Client: The target is a resolvase from Gammaproteobacteria: MLSAGLASARARGRNGGRPYKMTPVKLRLAMASMGQSETKVSTLCQELGITRQTLYRHISPVGQLRADGIKLLNRG
The starting antibody Fv, numbered sequentially along each chain: VH: QVQLVQSGAEVKKPGASVKVSCKASGYNIGFFPSHWVRQAPGQGLEWMGRIGAGKKKNKYAPRLQDRVTMTRDTSTSTVYMELSSLRSEDTAVYYCARLDNSPNAYWGQGTTVTVSS VL: DVVMTQSPLSLPVTLGQPASISCKSSQSLLYFDGYNYLNWFQQRPGQSPRRLIYEASNRSSGVPDRFSGSGSGTDFTLKISRVEAEDVGVYYCMQDLQYPLTFGQGTRLEIK

Modelled complex:
Amino acid sequence: MLSAGLASARARGRNGGRPYKMTPVKLRLAMASMGQSETKVSTLCQELGITRQTLYRHISPVGQLRADGIKLLNRG
Amino acid sequence: QVQLVQSGAEVKKPGASVKVSCKASGYNIGFFPSHWVRQAPGQGLEWMGRIGAGKKKNKYAPRLQDRVTMTRDTSTSTVYMELSSLRSEDTAVYYCARLDNSPNAYWGQGTTVTVSS
Amino acid sequence: DVVMTQSPLSLPVTLGQPASISCKSSQSLLYFDGYNYLNWFQQRPGQSPRRLIYEASNRSSGVPDRFSGSGSGTDFTLKISRVEAEDVGVYYCMQDLQYPLTFGQGTRLEIK
């Protein structure tokens, strides 16, 4: 379930412009994982096709959004 | 403007349940965790739990997890906290809050719940 | 659980003088992203809490610049450069690095 969504998000990122850019789909998947038990950030970043720096700009370890994450979801 | 407006004061007997509502305006409640925090008279703040954004898996404080349930109704932009098997030590003001890691944080006005014989 | 310890618990201050409140966590709040997940809240008598500081040192919107936060890891400080009458209330630190989220005991600030 989560793995399939991650693969789809990575594929779209590579085909549709800047690879590894945070997207609303990737952010929603990260939100589902961050703040759950035993999330490995490096694995999440690999599966989403984003850097750790990109992930951290959008979402905190407990799954709360930062300003960049709020902006991304509000663009809608 | 983001605003959180809570339901009114409640008086309950021990053993009953209480369900407090928090109506949000100015944002989509499905995109942000909603927290519940309570404060007994003369005491400090105690985090009770939060409703997860995106997915509906919630997190509850371990002390309360057997008695607390939090739900969200996106069609009415309202979140709920229900506490069962009430005891006198559950007498408190109950707050809902949105606590982003950004310049803005928002709190409801608080709901007084009194549990007395 | 991360234990948050505040000192002092009671803080009488003369109007116009500085105030300083300490918060210590039982484990580091500095995460790999370089942020400290430490917040400060103010609760005036009869009111809901209000966040003053997030990420240890960032003021929330509308918070006067006489409030400042500092510290990293396990030791954090909230400072008020010149206490005003409206600053009376209880101040809480809170960590939001991991669940359960936890608060300090509170510091009651009073004008003496």

Consultant: Every structure and binding outcome here is computed rather than measured.

Client: The first round changes heavy phenylalanine 31, which rests on target Leu73, to aspartate. Does that weaken or strengthen the association?

Consultant: It is predicted to weaken it, so the start remains the working design. Aspartate keeps the Leu73 contact and forms a salt bridge with target Arg28, which may not repay losing the ring.

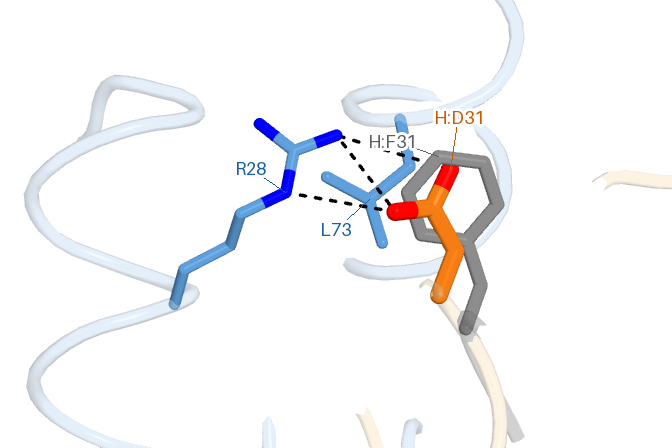
Heavy phenylalanine 31 (gray) to aspartate (orange), with target Arg28 and Leu73 (blue). These views use one predicted model apiece and draw its polar contacts as dashes; the text counts only contacts that most of the models share.

Client: Heavy Arg98 grazes target Ile70, while heavy Asn101 hydrogen-bonds to target Ser60, Gln64 and, backbone to backbone, Leu65. Verdict on arginine 98 to lysine with asparagine 101 to phenylalanine?

Consultant: Highly detrimental in the prediction, with no reliable pose. The ring may not fit this polar site, but neither mutation is isolated.

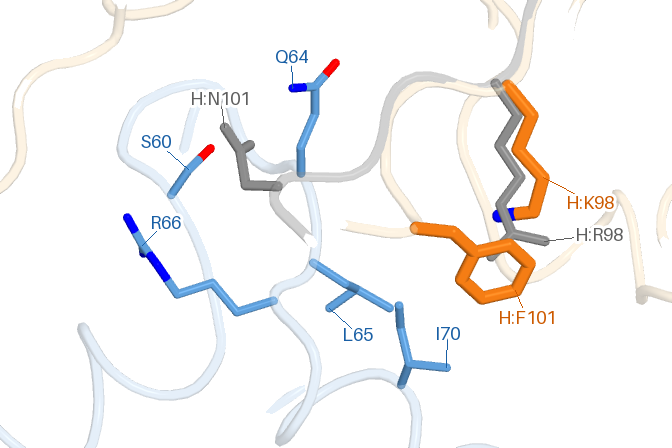
Heavy arginine 98 to lysine and asparagine 101 to phenylalanine, overlaid on the earlier pose near target Ser60, Gln64 and Ile70.

Client: Heavy Lys56 has no steady target contact. Does lysine 56 to glycine bring stronger binding?

Consultant: Yes, stronger binding is predicted, and it joins the working design. Glycine only brushes target Ala32 and Gln36, but heavy Ala53 now meets target Met31, and heavy Lys57 touches Gln36 and pairs with target Glu38. Glycine's flexibility may let the loop settle closer.

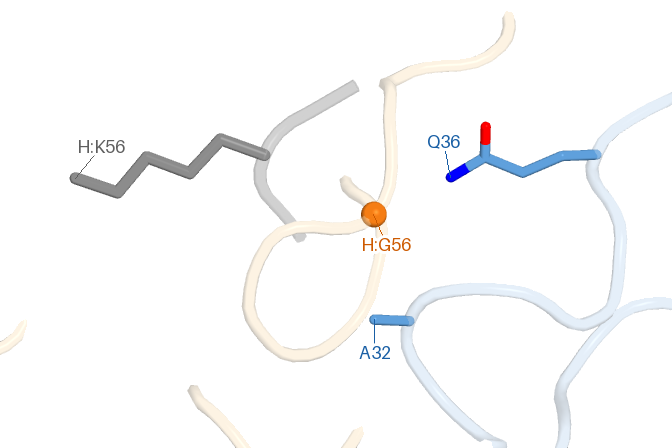
Heavy lysine 56 to glycine near target Ala32 and Gln36, with the old binder overlaid on the new pose.

Client: Light Tyr99 touches target Gly35 and Val62, hydrogen-bonding to the latter's backbone. Is tyrosine 99 to phenylalanine worth it?

Consultant: Not for binding; little change is expected, so tyrosine stays. The ring keeps both contacts, and heavy Arg50 bonds to that backbone instead, perhaps compensating for the hydroxyl.

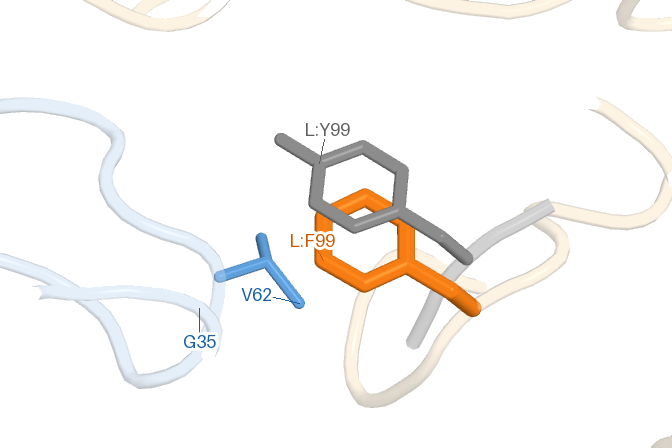
Light tyrosine 99 to phenylalanine, with target Gly35 and Val62.

Client: Light Tyr37 lies against target Ser60 and Pro61. Say what tyrosine 37 to phenylalanine does to the interaction.

Consultant: It loosens the modelled interaction. The ring keeps both partners and adds target Arg66, but heavy-chain contacts with target Met31, Gln36 and Leu73 disappear. The hydroxyl may help set the binder's orientation.

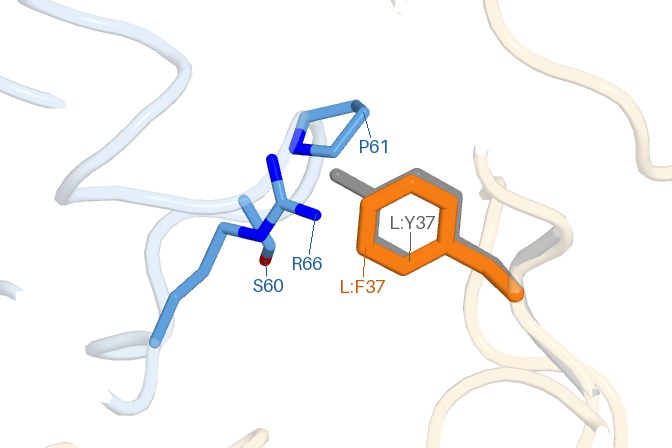
Light tyrosine 37 to phenylalanine near target Ser60, Pro61 and Arg66, with the old binder overlaid on the new pose.

Client: Heavy Phe32 sits on target Leu65 and Ile70. Does phenylalanine 32 to leucine weaken or strengthen the association?

Consultant: It weakens the predicted association. Leucine touches target Met31 and Leu65 but loses Ile70, suggesting the larger ring spans this hydrophobic patch better.

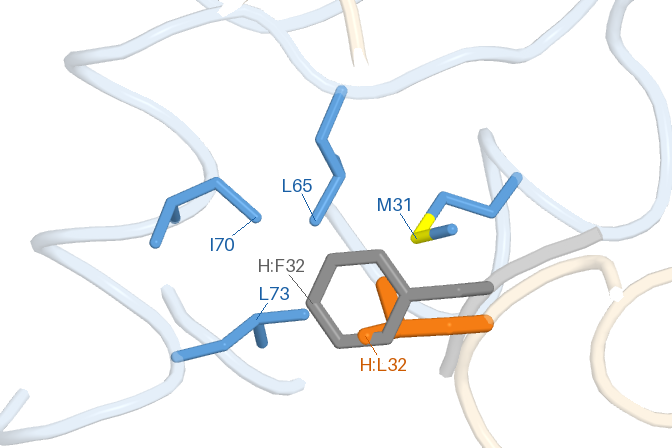
Heavy phenylalanine 32 to leucine, with target Met31, Leu65 and Ile70.

Client: Heavy Pro33 lightly touches target Gly63 and Gln64. Verdict on proline 33 to serine?

Consultant: Detrimental, as computed. Serine just skims Gly63, and heavy Phe31 loses contact with target Arg28. Proline's rigidity probably helps shape this loop.

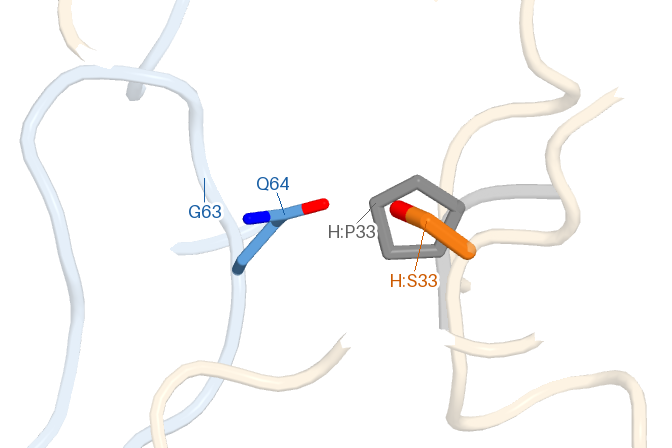
Heavy proline 33 to serine, with target Gly63 and Gln64.

Client: Light Tyr37 and Leu97 both contact target Pro61, and the tyrosine also meets Ser60. Does tyrosine 37 to proline with leucine 97 to glutamate improve on the working design?

Consultant: No, predicted binding weakens sharply. Proline makes no steady contact, and glutamate hardly reaches target Pro61 and Val62. Lost packing around Pro61 is a likely cause, though each mutation's share is unknown.

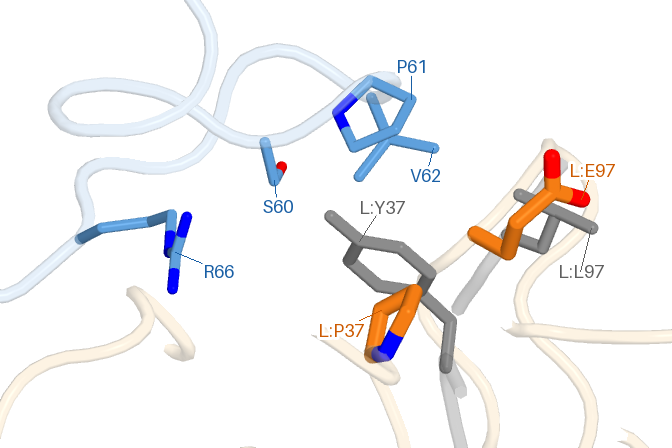
Light tyrosine 37 to proline and leucine 97 to glutamate, with target Ser60, Pro61 and Val62.

Client: Heavy Phe31 contacts target Arg28 and Leu73; heavy Lys57 touches target Gln36 and pairs with Glu38. Is phenylalanine 31 to leucine with lysine 57 to leucine worth it?

Consultant: Probably not; binding is predicted to fall steeply. Leu31 keeps only Leu73, and Leu57 merely grazes Gln36. Losing both the salt bridge and the Arg28 packing could explain it.

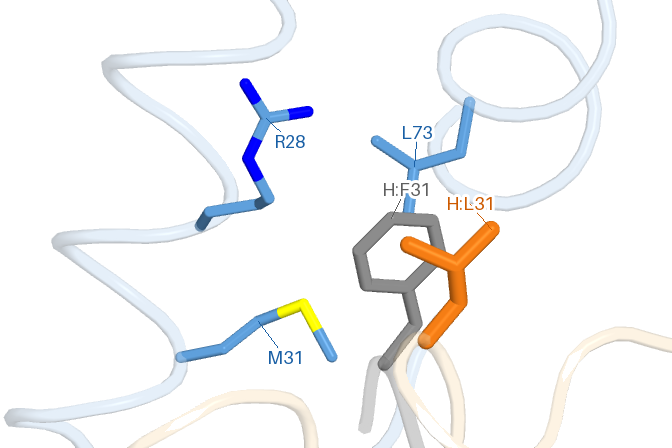
Heavy phenylalanine 31 to leucine, with target Arg28, Met31 and Leu73.

Client: Take heavy Phe31 again, on target Arg28 and Leu73, and light Tyr99, on target Gly35 and Val62. Say what phenylalanine 31 to tyrosine with tyrosine 99 to phenylalanine does.

Consultant: Nothing notable; the modelled interaction holds, and neither is kept. Both rings retain their packing except on Arg28, and heavy Lys57 loses its salt bridge. Heavy Arg50 again bonds to the Val62 backbone, possibly offsetting some loss.

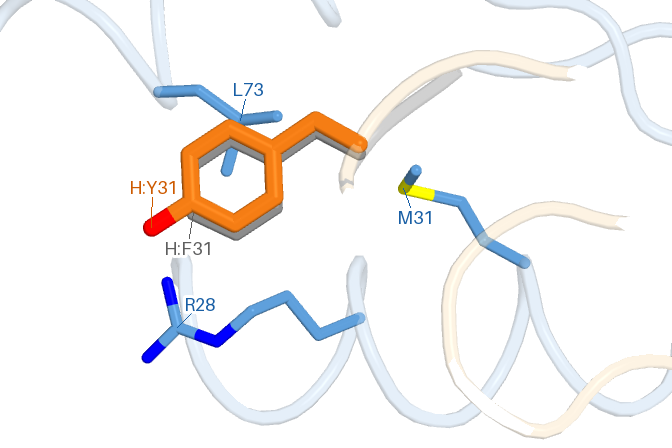
Heavy phenylalanine 31 to tyrosine, with target Arg28, Met31 and Leu73.

Client: Heavy Asn101 hydrogen-bonds to target Ser60, Gln64 and Leu65. Does asparagine 101 to glycine weaken or strengthen the association?

Consultant: It is predicted to weaken it greatly. Of those bonds, only the backbone one to Leu65 survives, and light Leu97 leaves target Pro61. The amide side chain appears to anchor this region.

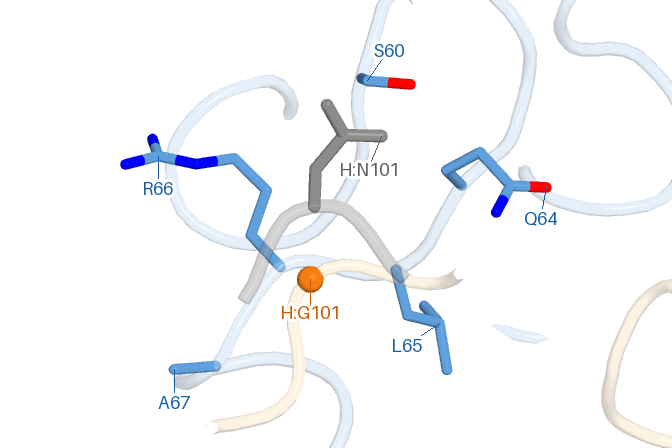
Heavy asparagine 101 to glycine, with target Ser60, Gln64 and Leu65.

Client: Light Phe32 has no stable partner on the target. Does phenylalanine 32 to glutamate bring stronger binding?

Consultant: Yes, computed binding is stronger, and the working design takes it. Glutamate forms a salt bridge with target Arg52 and both touches and hydrogen-bonds to target Tyr56, which also gains a bond from light Tyr31. The acid seems to recruit polar partners the ring left unused.

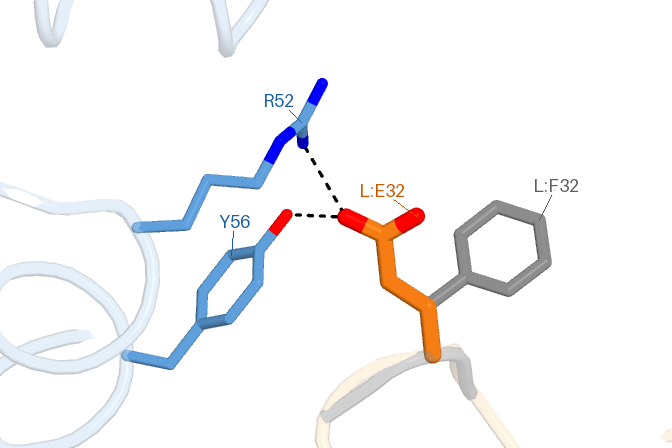
Light phenylalanine 32 to glutamate, with target Arg52 and Tyr56.

Client: Light Leu97 leans on target Pro61. Is leucine 97 to aspartate worth it?

Consultant: Probably not; binding is expected to fall. Aspartate scarcely reaches target Pro61 and Val62, and heavy Asn101 loses its bond to target Ser60. A short, charged side chain likely suits the nonpolar proline poorly.

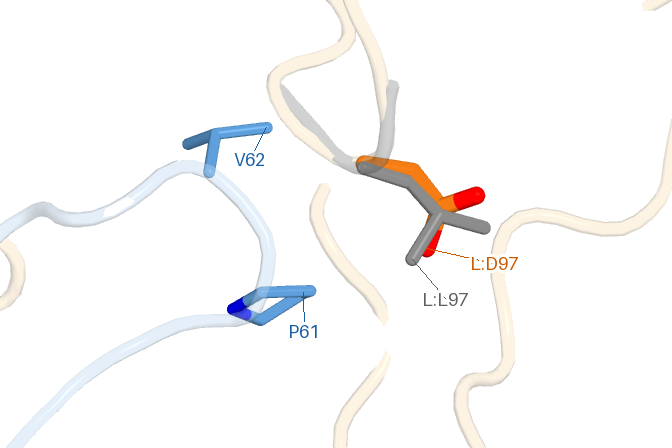
Light leucine 97 to aspartate, with target Pro61 and Val62.

Client: Heavy Phe31 touches target Arg28 and Leu73; light Tyr35 lies against target Arg66 and hydrogen-bonds to it. Say what phenylalanine 31 to aspartate with tyrosine 35 to arginine does.

Consultant: It tightens the predicted interaction, and both enter the working design. Aspartate pairs with Arg28 and keeps Leu73. Arginine bonds to the backbone of target Tyr56 and stays against Arg66 despite their like charges. Since this aspartate alone hurt the starting design, the gain may depend on the arginine or the intervening mutations.

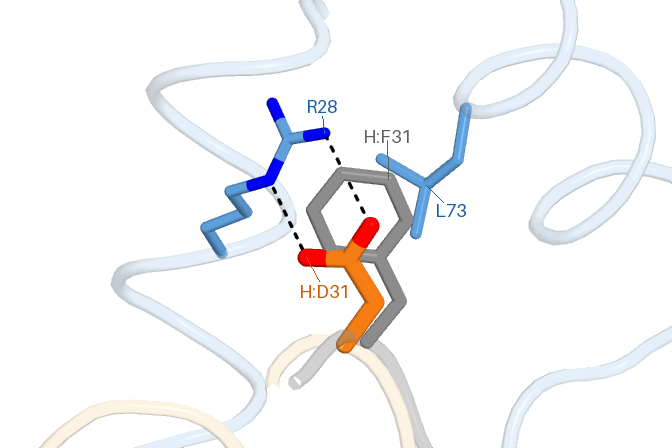
Heavy phenylalanine 31 to aspartate, with target Arg28 and Leu73.

Client: Light Glu32 engages target Arg52 and Tyr56; light Tyr37 rests on target Ser60 and Pro61. Verdict on glutamate 32 to leucine with tyrosine 37 to lysine?

Consultant: Strongly detrimental, by prediction, and no dependable pose emerges. Removing a salt bridge and aromatic packing together is a plausible cause.

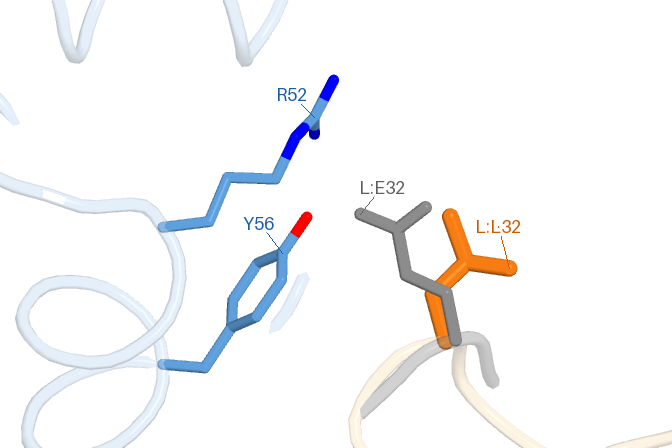
Light glutamate 32 to leucine, overlaid on the earlier pose near target Arg52 and Tyr56.

Client: Heavy Lys59 only brushes target Gly35 and Ser37. Does lysine 59 to alanine bring stronger binding?

Consultant: No; predicted binding roughly matches the working design, so lysine stays. Alanine makes no steady contact, and bonds around target Gln64 and Ala67 reshuffle. The lysine apparently contributes little.

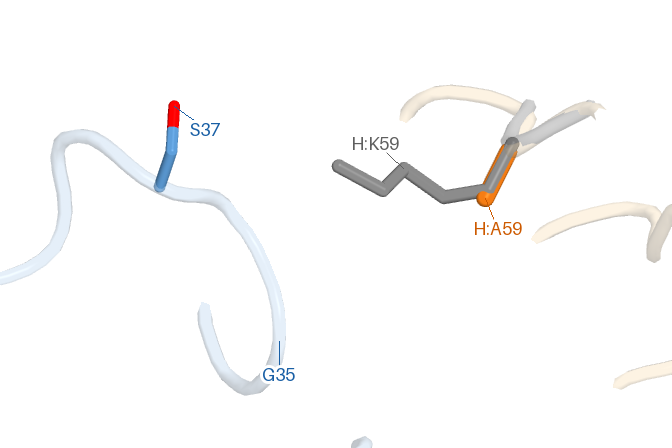
Heavy lysine 59 to alanine, with target Gly35 and Ser37.

Client: Heavy Leu99 grazes target Gln64. Heavy Asn101 now touches target Ser60, Gln64 and Arg66, hydrogen-bonding to Arg66 and the Leu65 backbone. Is leucine 99 to methionine with asparagine 101 to aspartate worth it?

Consultant: Probably not; binding is predicted to drop. Methionine makes a backbone hydrogen bond to Gln64, and aspartate keeps Leu65 and pairs with Arg66. However, it leaves Ser60 and Gln64, while heavy Ser102 and Pro103 lose contacts with target Ala67. Those losses may outweigh the gains, though neither mutation is isolated.

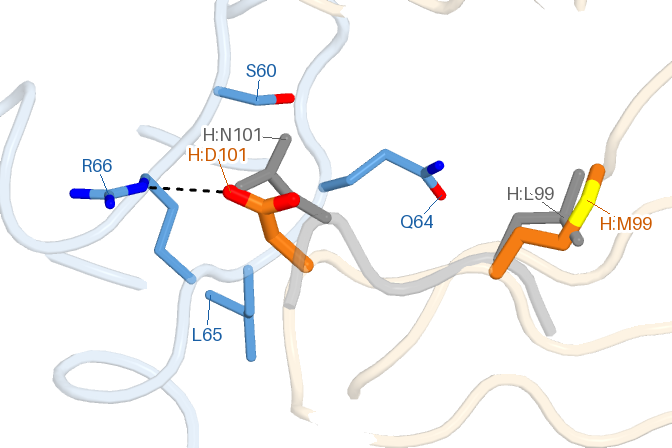
Heavy leucine 99 to methionine and asparagine 101 to aspartate, with target Ser60, Gln64, Leu65 and Arg66.

Client: Which design ranks best overall?

Consultant: The one carrying heavy phenylalanine 31 to aspartate and lysine 56 to glycine, plus light phenylalanine 32 to glutamate and tyrosine 35 to arginine. Its interface is confidently modelled, and its predicted binding is far better than the start's: VH: QVQLVQSGAEVKKPGASVKVSCKASGYNIGDFPSHWVRQAPGQGLEWMGRIGAGKGKNKYAPRLQDRVTMTRDTSTSTVYMELSSLRSEDTAVYYCARLDNSPNAYWGQGTTVTVSS VL: DVVMTQSPLSLPVTLGQPASISCKSSQSLLYEDGRNYLNWFQQRPGQSPRRLIYEASNRSSGVPDRFSGSGSGTDFTLKISRVEAEDVGVYYCMQDLQYPLTFGQGTRLEIK

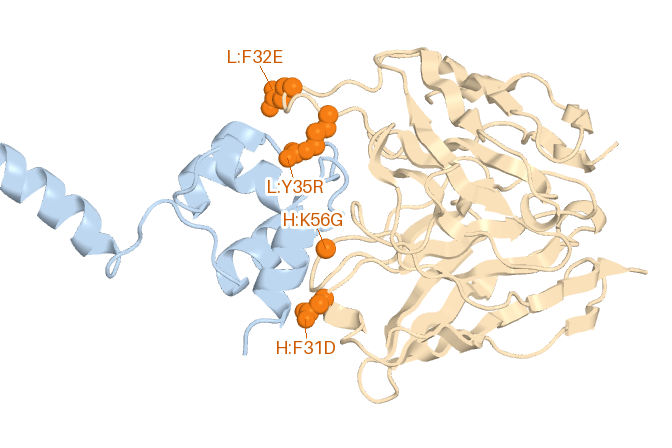
The final complex, target pale blue and binder pale orange, with side chains differing from the start as orange spheres.

Client: What does this target want from a binder?

Consultant: Along target Ser60 to Ile70, the predictions favor an amide at heavy Asn101, rings at heavy Phe32 and light Tyr37 (hydroxyl included), and a nonpolar side chain at light Leu97. Rigid heavy Pro33 and flexible heavy Gly56 seem to position their loops.

Around that core, they favor complementary charges: light Glu32 for target Arg52 and, less certainly, heavy Lys57 for target Glu38. Heavy Asp31 and light Arg35 are supported only as a pair. Light position 99 tolerates phenylalanine, and heavy position 59 alanine.

They argue against replacing heavy Asn101 or light Tyr37, shrinking heavy Phe32, or putting an acid at light position 97, beside target Pro61.